# Shaping a minibinder against universal stress protein F

The target is universal stress protein F from Pseudomonadota, and the binder is a 72-residue miniprotein.

Target sequence: MYKTVLVPIDMAHLAEGKANVTLAASYGAQGSKIILLNVVEDIPNWAAVDLPAGLLHKSVEATKAELTAIAKASGMHMDVDVRTGHSYDTILDVAKESNVDLIIIASHRPGLQDYFLGSTAAKVVRHANCSVLVVR

Starting binder: GPPTPILVEPSPDGKVTVFRYPKAQLSDEEGLAIAAQVLELMREPNETVSIWLEDDETDPDYSNAVVRRERQ

Folding the sequences together gives this model.
């Protein structure tokens, strides 16, 4: 039984995200904290252009609203966290900050061999100090 | 249908990582490949790394791929 569950959500794959939210509810007990996290990826330096701060703010607020709607639909209280940064580093930072004891993360990239982990999932598994549930 | 989870458990000292998966939905070859993928990211200079398979002690429907890291 897990007390603090972190569920990173990829906004491009909301069906997987919603399924993982359902799993988080089943792995938590009454009183468990569930955190829905999205990481808005930074622009790579080689492709960097001046990005207006207002555009980034609007993207973060839209993502936060979407995750809040998912949390409400679950019927459970869930915290929503939207960060900018590099995906696996940010996931690990949130896990440390919130004393997460389970991370639930998707395992694959479309069009690749079914049994390999995507790079984000593999790096989270490599560096996490807590349990990681990898969902295929 | 329900998702096919792989539960990854690091030991407190970080030397052992266990990949627990259902036998009905993931072959031992696939479980070993996933553990080997992560093992390559774990590899440090002057470390011996071992990987093996074993049945789960608590549920015969599950297998474990086990990765152990030892400094030489």
């Amino acid at each position: 039984m897990y007390k603090t569950v972190l569920v990173p959500i990829d906004m491009a794959h909301l069906a997987e995200g919603k399924a993982n939210v359902t799993l988080a509810a089943s792995y938590g007990a009454q009183g468990s904290k569930i955190i829905l996290l999205n990481v808005v990826e930074d622009i790579p330096n080689w492709a960097a252009v001046d990005l207006p701060a207002g555009l980034l703010h609007k993207s973060v607020e839209a993502t936060k609203a979407e995750l809040t709607a998912i949390a409400k639909a679950s019927g459970m209280h869930m915290d929503v966290d939207v960060r900018t940064g590099h995906s696996y580093d940010t996931i690990l930072d949130v896990a440390k900050e919130s004393n997460v004891d389970l991370i639930i993360i998707a395992s694959h990239r479309p069009g690749l061999q079914d049994y390999f982990l995507g790079s984000t999932a593999a790096k989270v598994v490599r560096h996490a100090n807590c349990s990681v549930l990898v969902v295929r | 249908g329900p998702p096919t989870p792989i539960l990854v458990e690091p030991s407190p000292d970080g030397k052992v990582t266990v990949f627990r998966y259902p036998k009905a939905q993931l072959s031992d070859e696939e479980g070993l490949a996933i553990a080997a993928q992560v093992l390559e990211l774990m590899r440090e200079p002057n470390e011996t790394v071992s990987i093996w398979l074993e049945d789960d002690e608590t549920d015969p429907d599950y297998s474990n791929a086990v990765v152990r890291r030892e400094r030489q």

The site combines the target's last strand, S131 to R136, a helix bearing A122, V125 and R126, and a loop containing Y115 to L117. The binder's first strand pairs with the target strand through backbone hydrogen bonds, while its first helix lies against the target's helix and loop.

All structures and binding outcomes here come from computation, not experiment. Each variant makes one or more swaps in the reference, the best binder so far.

## 1. L7I, P10R, F19Y

For L7I, P10R and F19Y together, the predicted verdict is strongly unfavorable. In the reference, L7 rests on target L133, P10 on target N129 and C130, and F19 on target V125. The variant cannot be placed reliably, so no single swap can be blamed. The starting binder remains the reference.

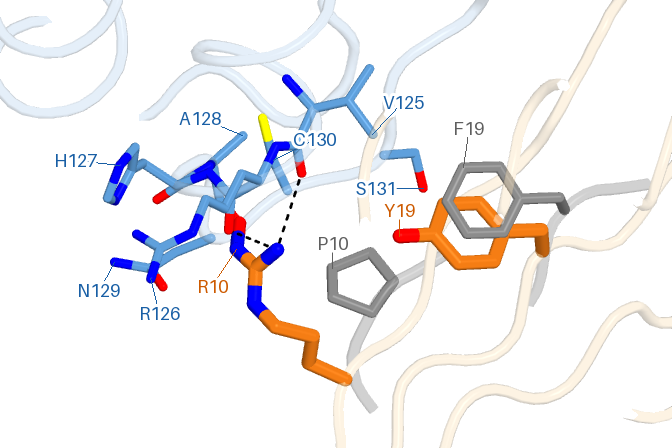
P10R and F19Y beside target V125 to S131, with old side chains gray, new ones orange and target residues blue. These views use one predicted model apiece and draw its polar contacts as dashes; the text goes by what most predictions agree on, which may be fewer bonds.

## 2. P5E

If P5E is tested, it is expected to come out far ahead of the reference. In the binder's first strand, proline touches only target L133. Glutamate keeps that contact, reaches target L23 and hydrogen-bonds to target Y27. Its length probably lets it cover nonpolar surface while presenting a carboxylate to the tyrosine. P5E is carried forward.

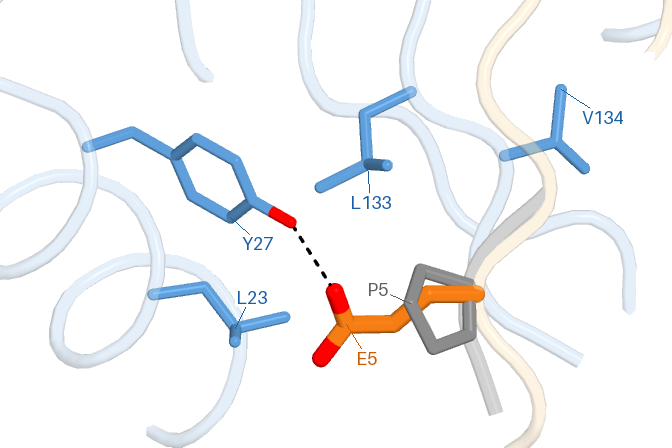
P5E with target L23, Y27, L133 and V134.

## 3. I6M, E9S, E30Y

The swaps are I6M, E9S and E30Y, and the predicted hold is looser. Binder positions 6 and 9 keep their hydrogen bonds to target V134 and S131, and Y30 adds target D114 and R136 to its Y115 contact. However, M6 loses the packing against target R136, as V8 does against target V132. Poorer strand packing may outweigh the helix's gains.

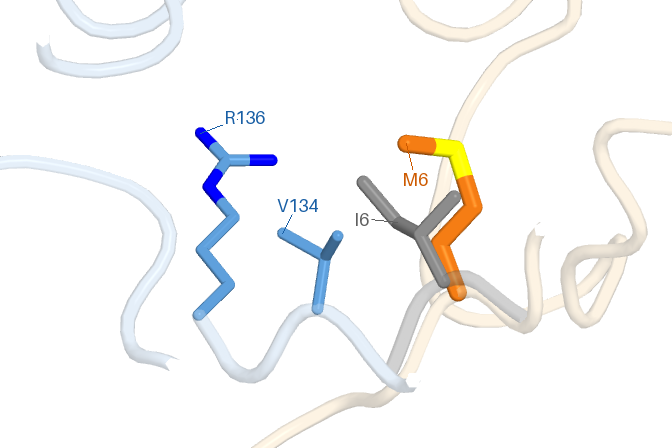
I6M with target V134 and R136.

## 4. T4V

In the model, T4V seems inconsequential for binding. Either residue makes the same backbone hydrogen bond with target R136, which needs no threonine hydroxyl. The reference keeps T4.

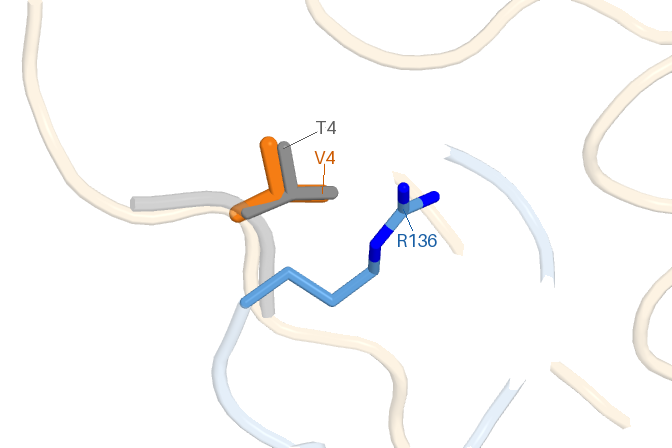
T4V beside target R136.

## 5. L26F

For L26F, the computed verdict is strongly unfavorable. This binder loop leucine only grazes target R136, whereas phenylalanine presses against it. Meanwhile, binder T4 and E5 lose their hydrogen bonds to target R136 and Y27, and binder I6 loses its packing against that arginine. The ring appears to gain its contact at the strand's expense.

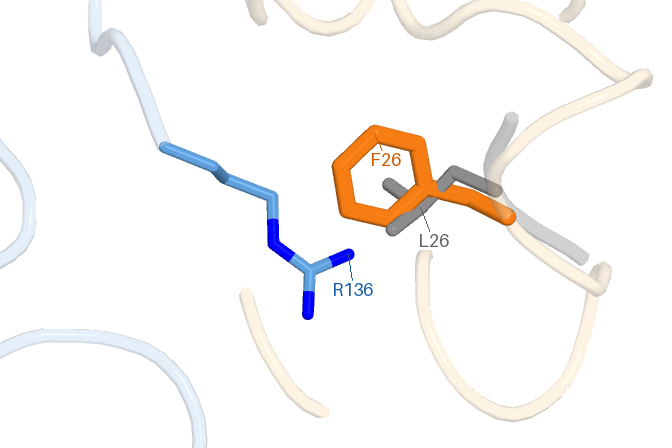
L26F beside target R136.

## 6. L7T, I34S, L41F

If tested, L7T with I34S and L41F is predicted to fall far behind the reference. There, L7 meets target L133, I34 meets target Y115, L117 and R136, and L41 meets target A122, K123 and R126. Two nonpolar side chains become small and polar, which could be costly, but no dependable bound structure emerges to show the cause.

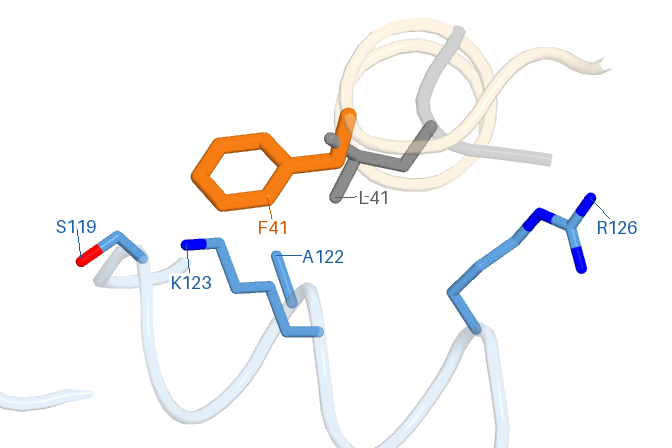
L41F with target S119, A122, K123 and R126.

## 7. T4D

The swap is T4D, and the modelled hold is much looser. Aspartate keeps the backbone bond to target R136 and adds packing and a salt bridge, but binder I6 loses its contact with that arginine. The charge may draw the arginine away from a better arrangement, so a new salt bridge need not be a net gain.

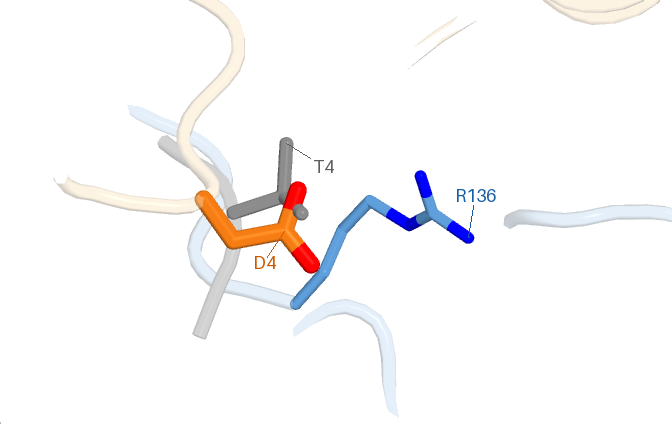
T4D beside target R136.

## 8. Q37R

Placed in the reference, Q37R seems highly unfavorable to predicted binding. On the binder's helix, Q37 lies against target F116 and L117 and hydrogen-bonds to the latter's backbone. Arginine keeps the bond but loses target F116, and binder I34 loses target L117. The longer, charged side chain probably fits this loop less well.

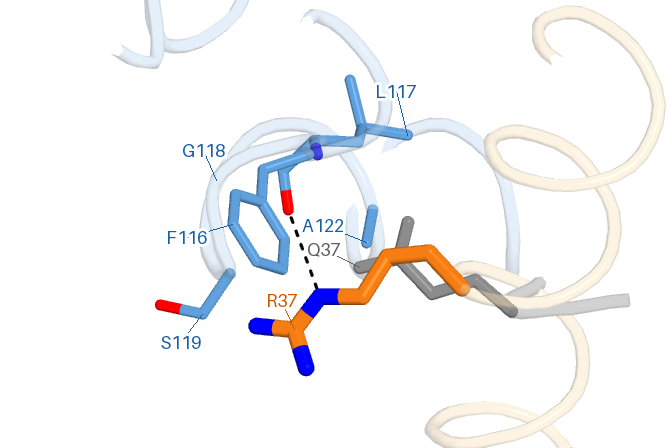
Q37R with target F116 to S119 and A122.

## 9. L41D, M42D

Looking at L41D with M42D, the predicted verdict is favorable. Binder loop position 41 gives up its packing against target A122, K123 and R126, along with a backbone hydrogen bond. Position 42 trades contact with target R126 for a hydrogen bond to target H127. These contacts hardly explain the gain, although negative charge may suit this basic stretch. Both swaps join the reference.

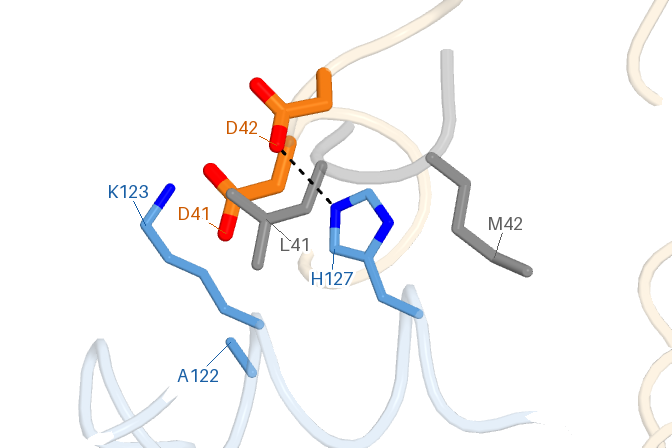
L41D and M42D near target A122, K123 and H127, with the old binder laid onto the new pose.

## 10. L7M, Q37M, R69Q

A test of L7M, Q37M and R69Q is expected to put them far behind the reference. The swaps alter the side chain on target L133, remove the amide bonded to target L117, and remove a positive charge near target R126. Easing that repulsion sounds helpful, but the combination yields no trustworthy complex, and its effects cannot be separated.

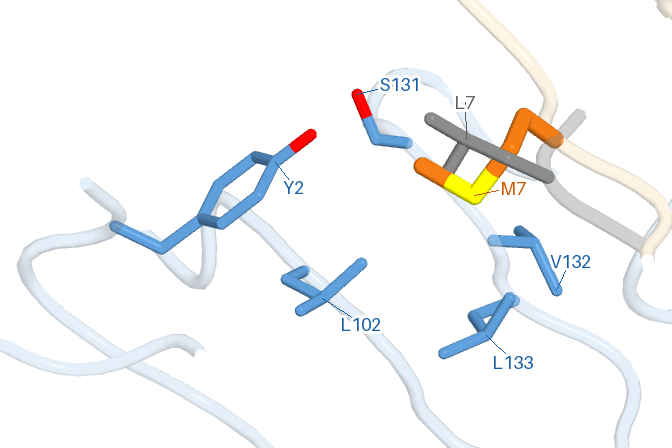
L7M with target Y2, L102 and S131 to L133.

## 11. A33L, Q37M, R69E

With A33L, Q37M and R69E, the predicted hold is far looser. Binder A33 has no stable contact in the reference, and R69 sits near target R126. Methionine again cannot reproduce glutamine's hydrogen bond to target L117. That shared loss is suggestive, but the variant's placement is too uncertain to confirm it as the cause.

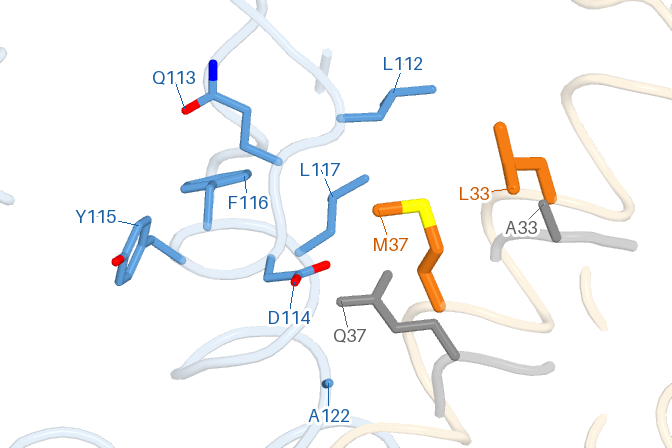
Q37M and A33L with target L112 to L117 and A122.

## 12. L7N

L7N appears strongly unfavorable to modelled binding. Leucine sits against target L133, whereas asparagine only brushes target Y2, V132 and L133. Binder E9 also loses its hydrogen bond to target Y2. A polar amide is probably a poor match for this largely nonpolar patch.

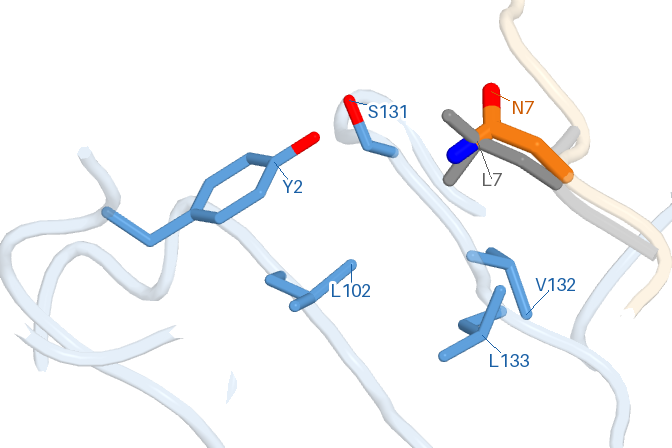
L7N with target Y2, L102 and S131 to L133.

## 13. E9A

For E9A, the computed verdict is neutral. Hydrogen bonds to target Y2 and S131 disappear, and binder V8 no longer packs against target V132. Those bonds may be worth little because water competes for the same groups. The reference keeps E9.

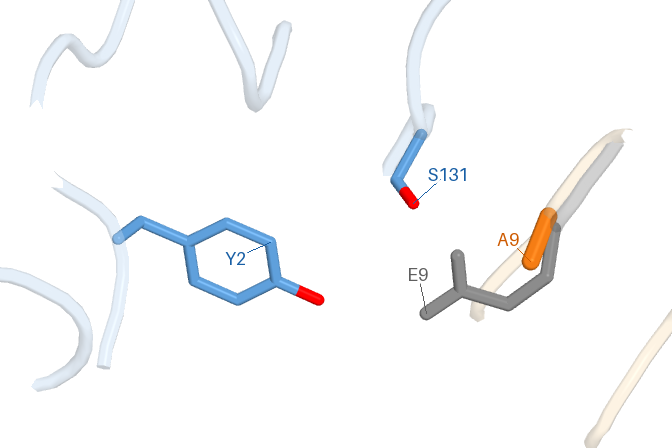
E9A with target Y2 and S131.

## 14. E5D, F19R, Q37F

If E5D, F19R and Q37F are tested together, they are predicted to trail the reference badly. They shorten the side chain reaching target Y27, put a charge where a ring met target V125, and remove the amide bonded to target L117. Any of these could hurt, and no reliable pose is available to distinguish them.

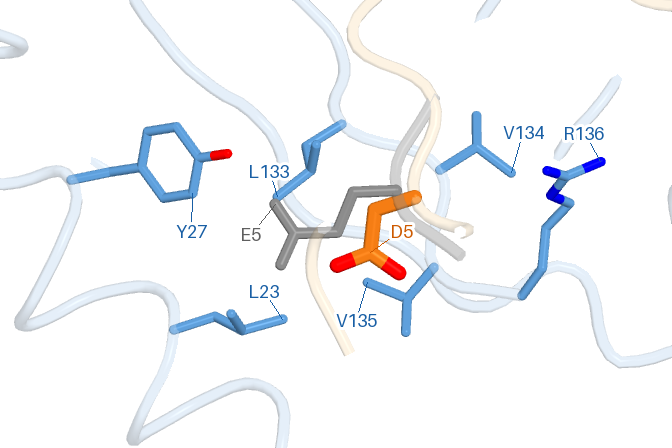
E5D with target L23, Y27 and L133 to R136.

## 15. L7F, E29R

The swaps are L7F and E29R, and the computed hold is looser. F7 keeps target L133 and adds target Y2 and Y27, but binder E9 loses its bond to target Y2. Binder position 29 has no stable contact either way. The ring may be too bulky, though the charge reversal could also matter.

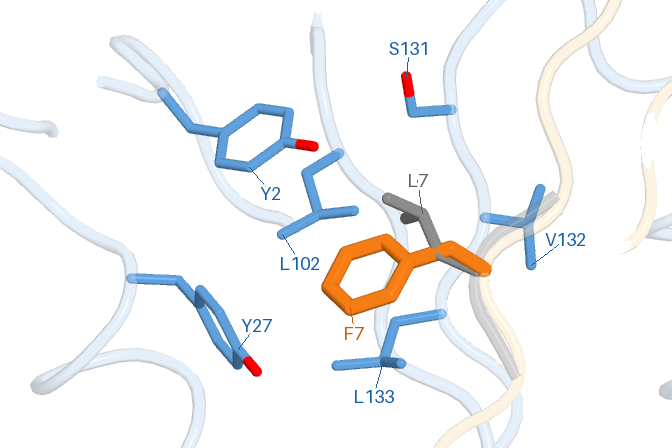
L7F with target Y2, Y27, L102 and S131 to L133.

## 16. E30G, I34Q, E47L

Together, E30G, I34Q and E47L seem unfavorable to predicted binding. Binder position 34 keeps target L117 but exchanges target F116 for Y115, which binder L26 now meets and G30 skims. Binder position 47 stays out of steady contact. Binder E9 and D42 lose hydrogen bonds to target Y2 and H127. Glycine may also weaken the binder's helix, but no swap is isolated.

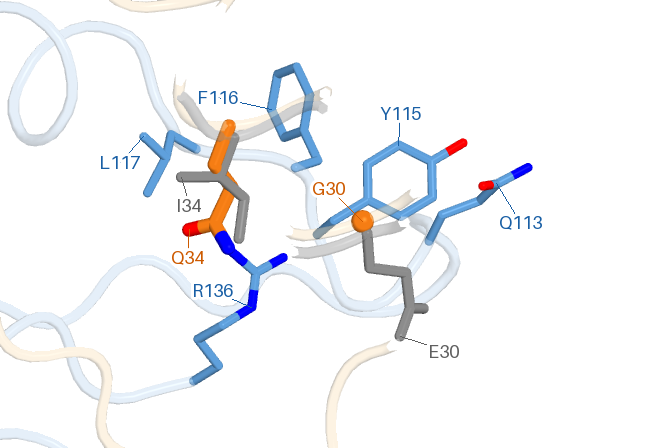
I34Q and E30G with target Q113, Y115 to L117 and R136.

## 17. T4V, L39F, D55P

Looking at T4V, L39F and D55P, the predicted verdict is favorable. V4 keeps the backbone bond to target R136, and binder position 55 has no stable contact before or after. Unlike leucine, F39 lies against target R126, which also gains a hydrogen bond with the binder's V38 backbone and a salt bridge with binder E47. V38 adds contact with target A122, while D42 loses its bond to target H127.

Aromatic rings pair well with arginine, and T4V alone is neutral in variant 4, so L39F is a plausible but unproven contributor. All three swaps are kept.

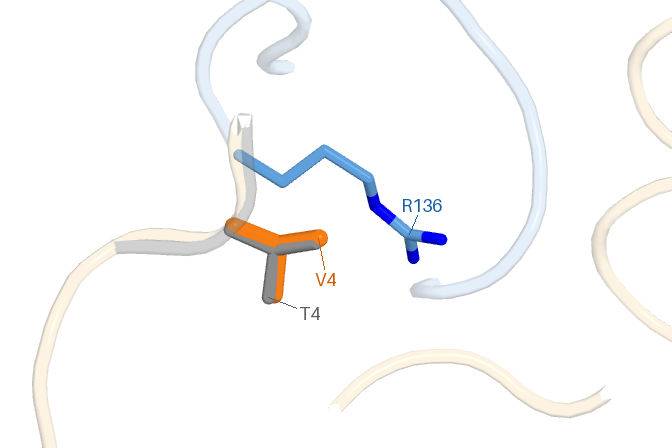
T4V beside target R136.

## The best design

Variant 17 is the best overall, carrying T4V, P5E, L39F, L41D, M42D and D55P. It is predicted to bind far better than the starting binder, with a confidently modelled interface.

Final binder: GPPVEILVEPSPDGKVTVFRYPKAQLSDEEGLAIAAQVFEDDREPNETVSIWLEPDETDPDYSNAVVRRERQ

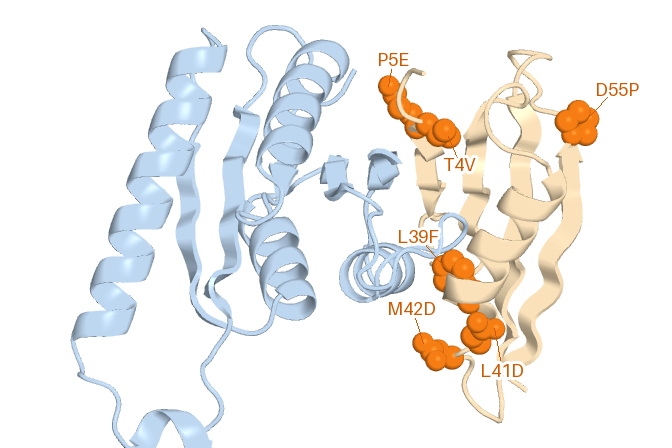
The final complex, with the target pale blue, the binder pale orange and side chains that differ from the start as orange spheres.

## What this target wants

The predictions favor a paired strand, with binder positions 4, 6 and 8 bonded to the backbone of target R136, V134 and V132. The clearest gain is glutamate at position 5, reaching target L23 and Y27. Leucine fares best at position 7, against target L133, while position 4 accepts threonine or valine and position 9 tolerates alanine.

On the binder's helix, they favor glutamine at 37 for the backbone of target L117, with nonpolar I34 and V38 nearby. Around target R126, the better designs carry aspartates at binder positions 41 and 42 and, in the best, an aromatic ring at 39, though each is supported only in combination.

The predictions argue against aspartate at binder position 4, asparagine at 7, phenylalanine at 26 and arginine at 37. Every variant that loses the packing of binder I6 against target R136 fares worse, so weigh each new contact against those it displaces.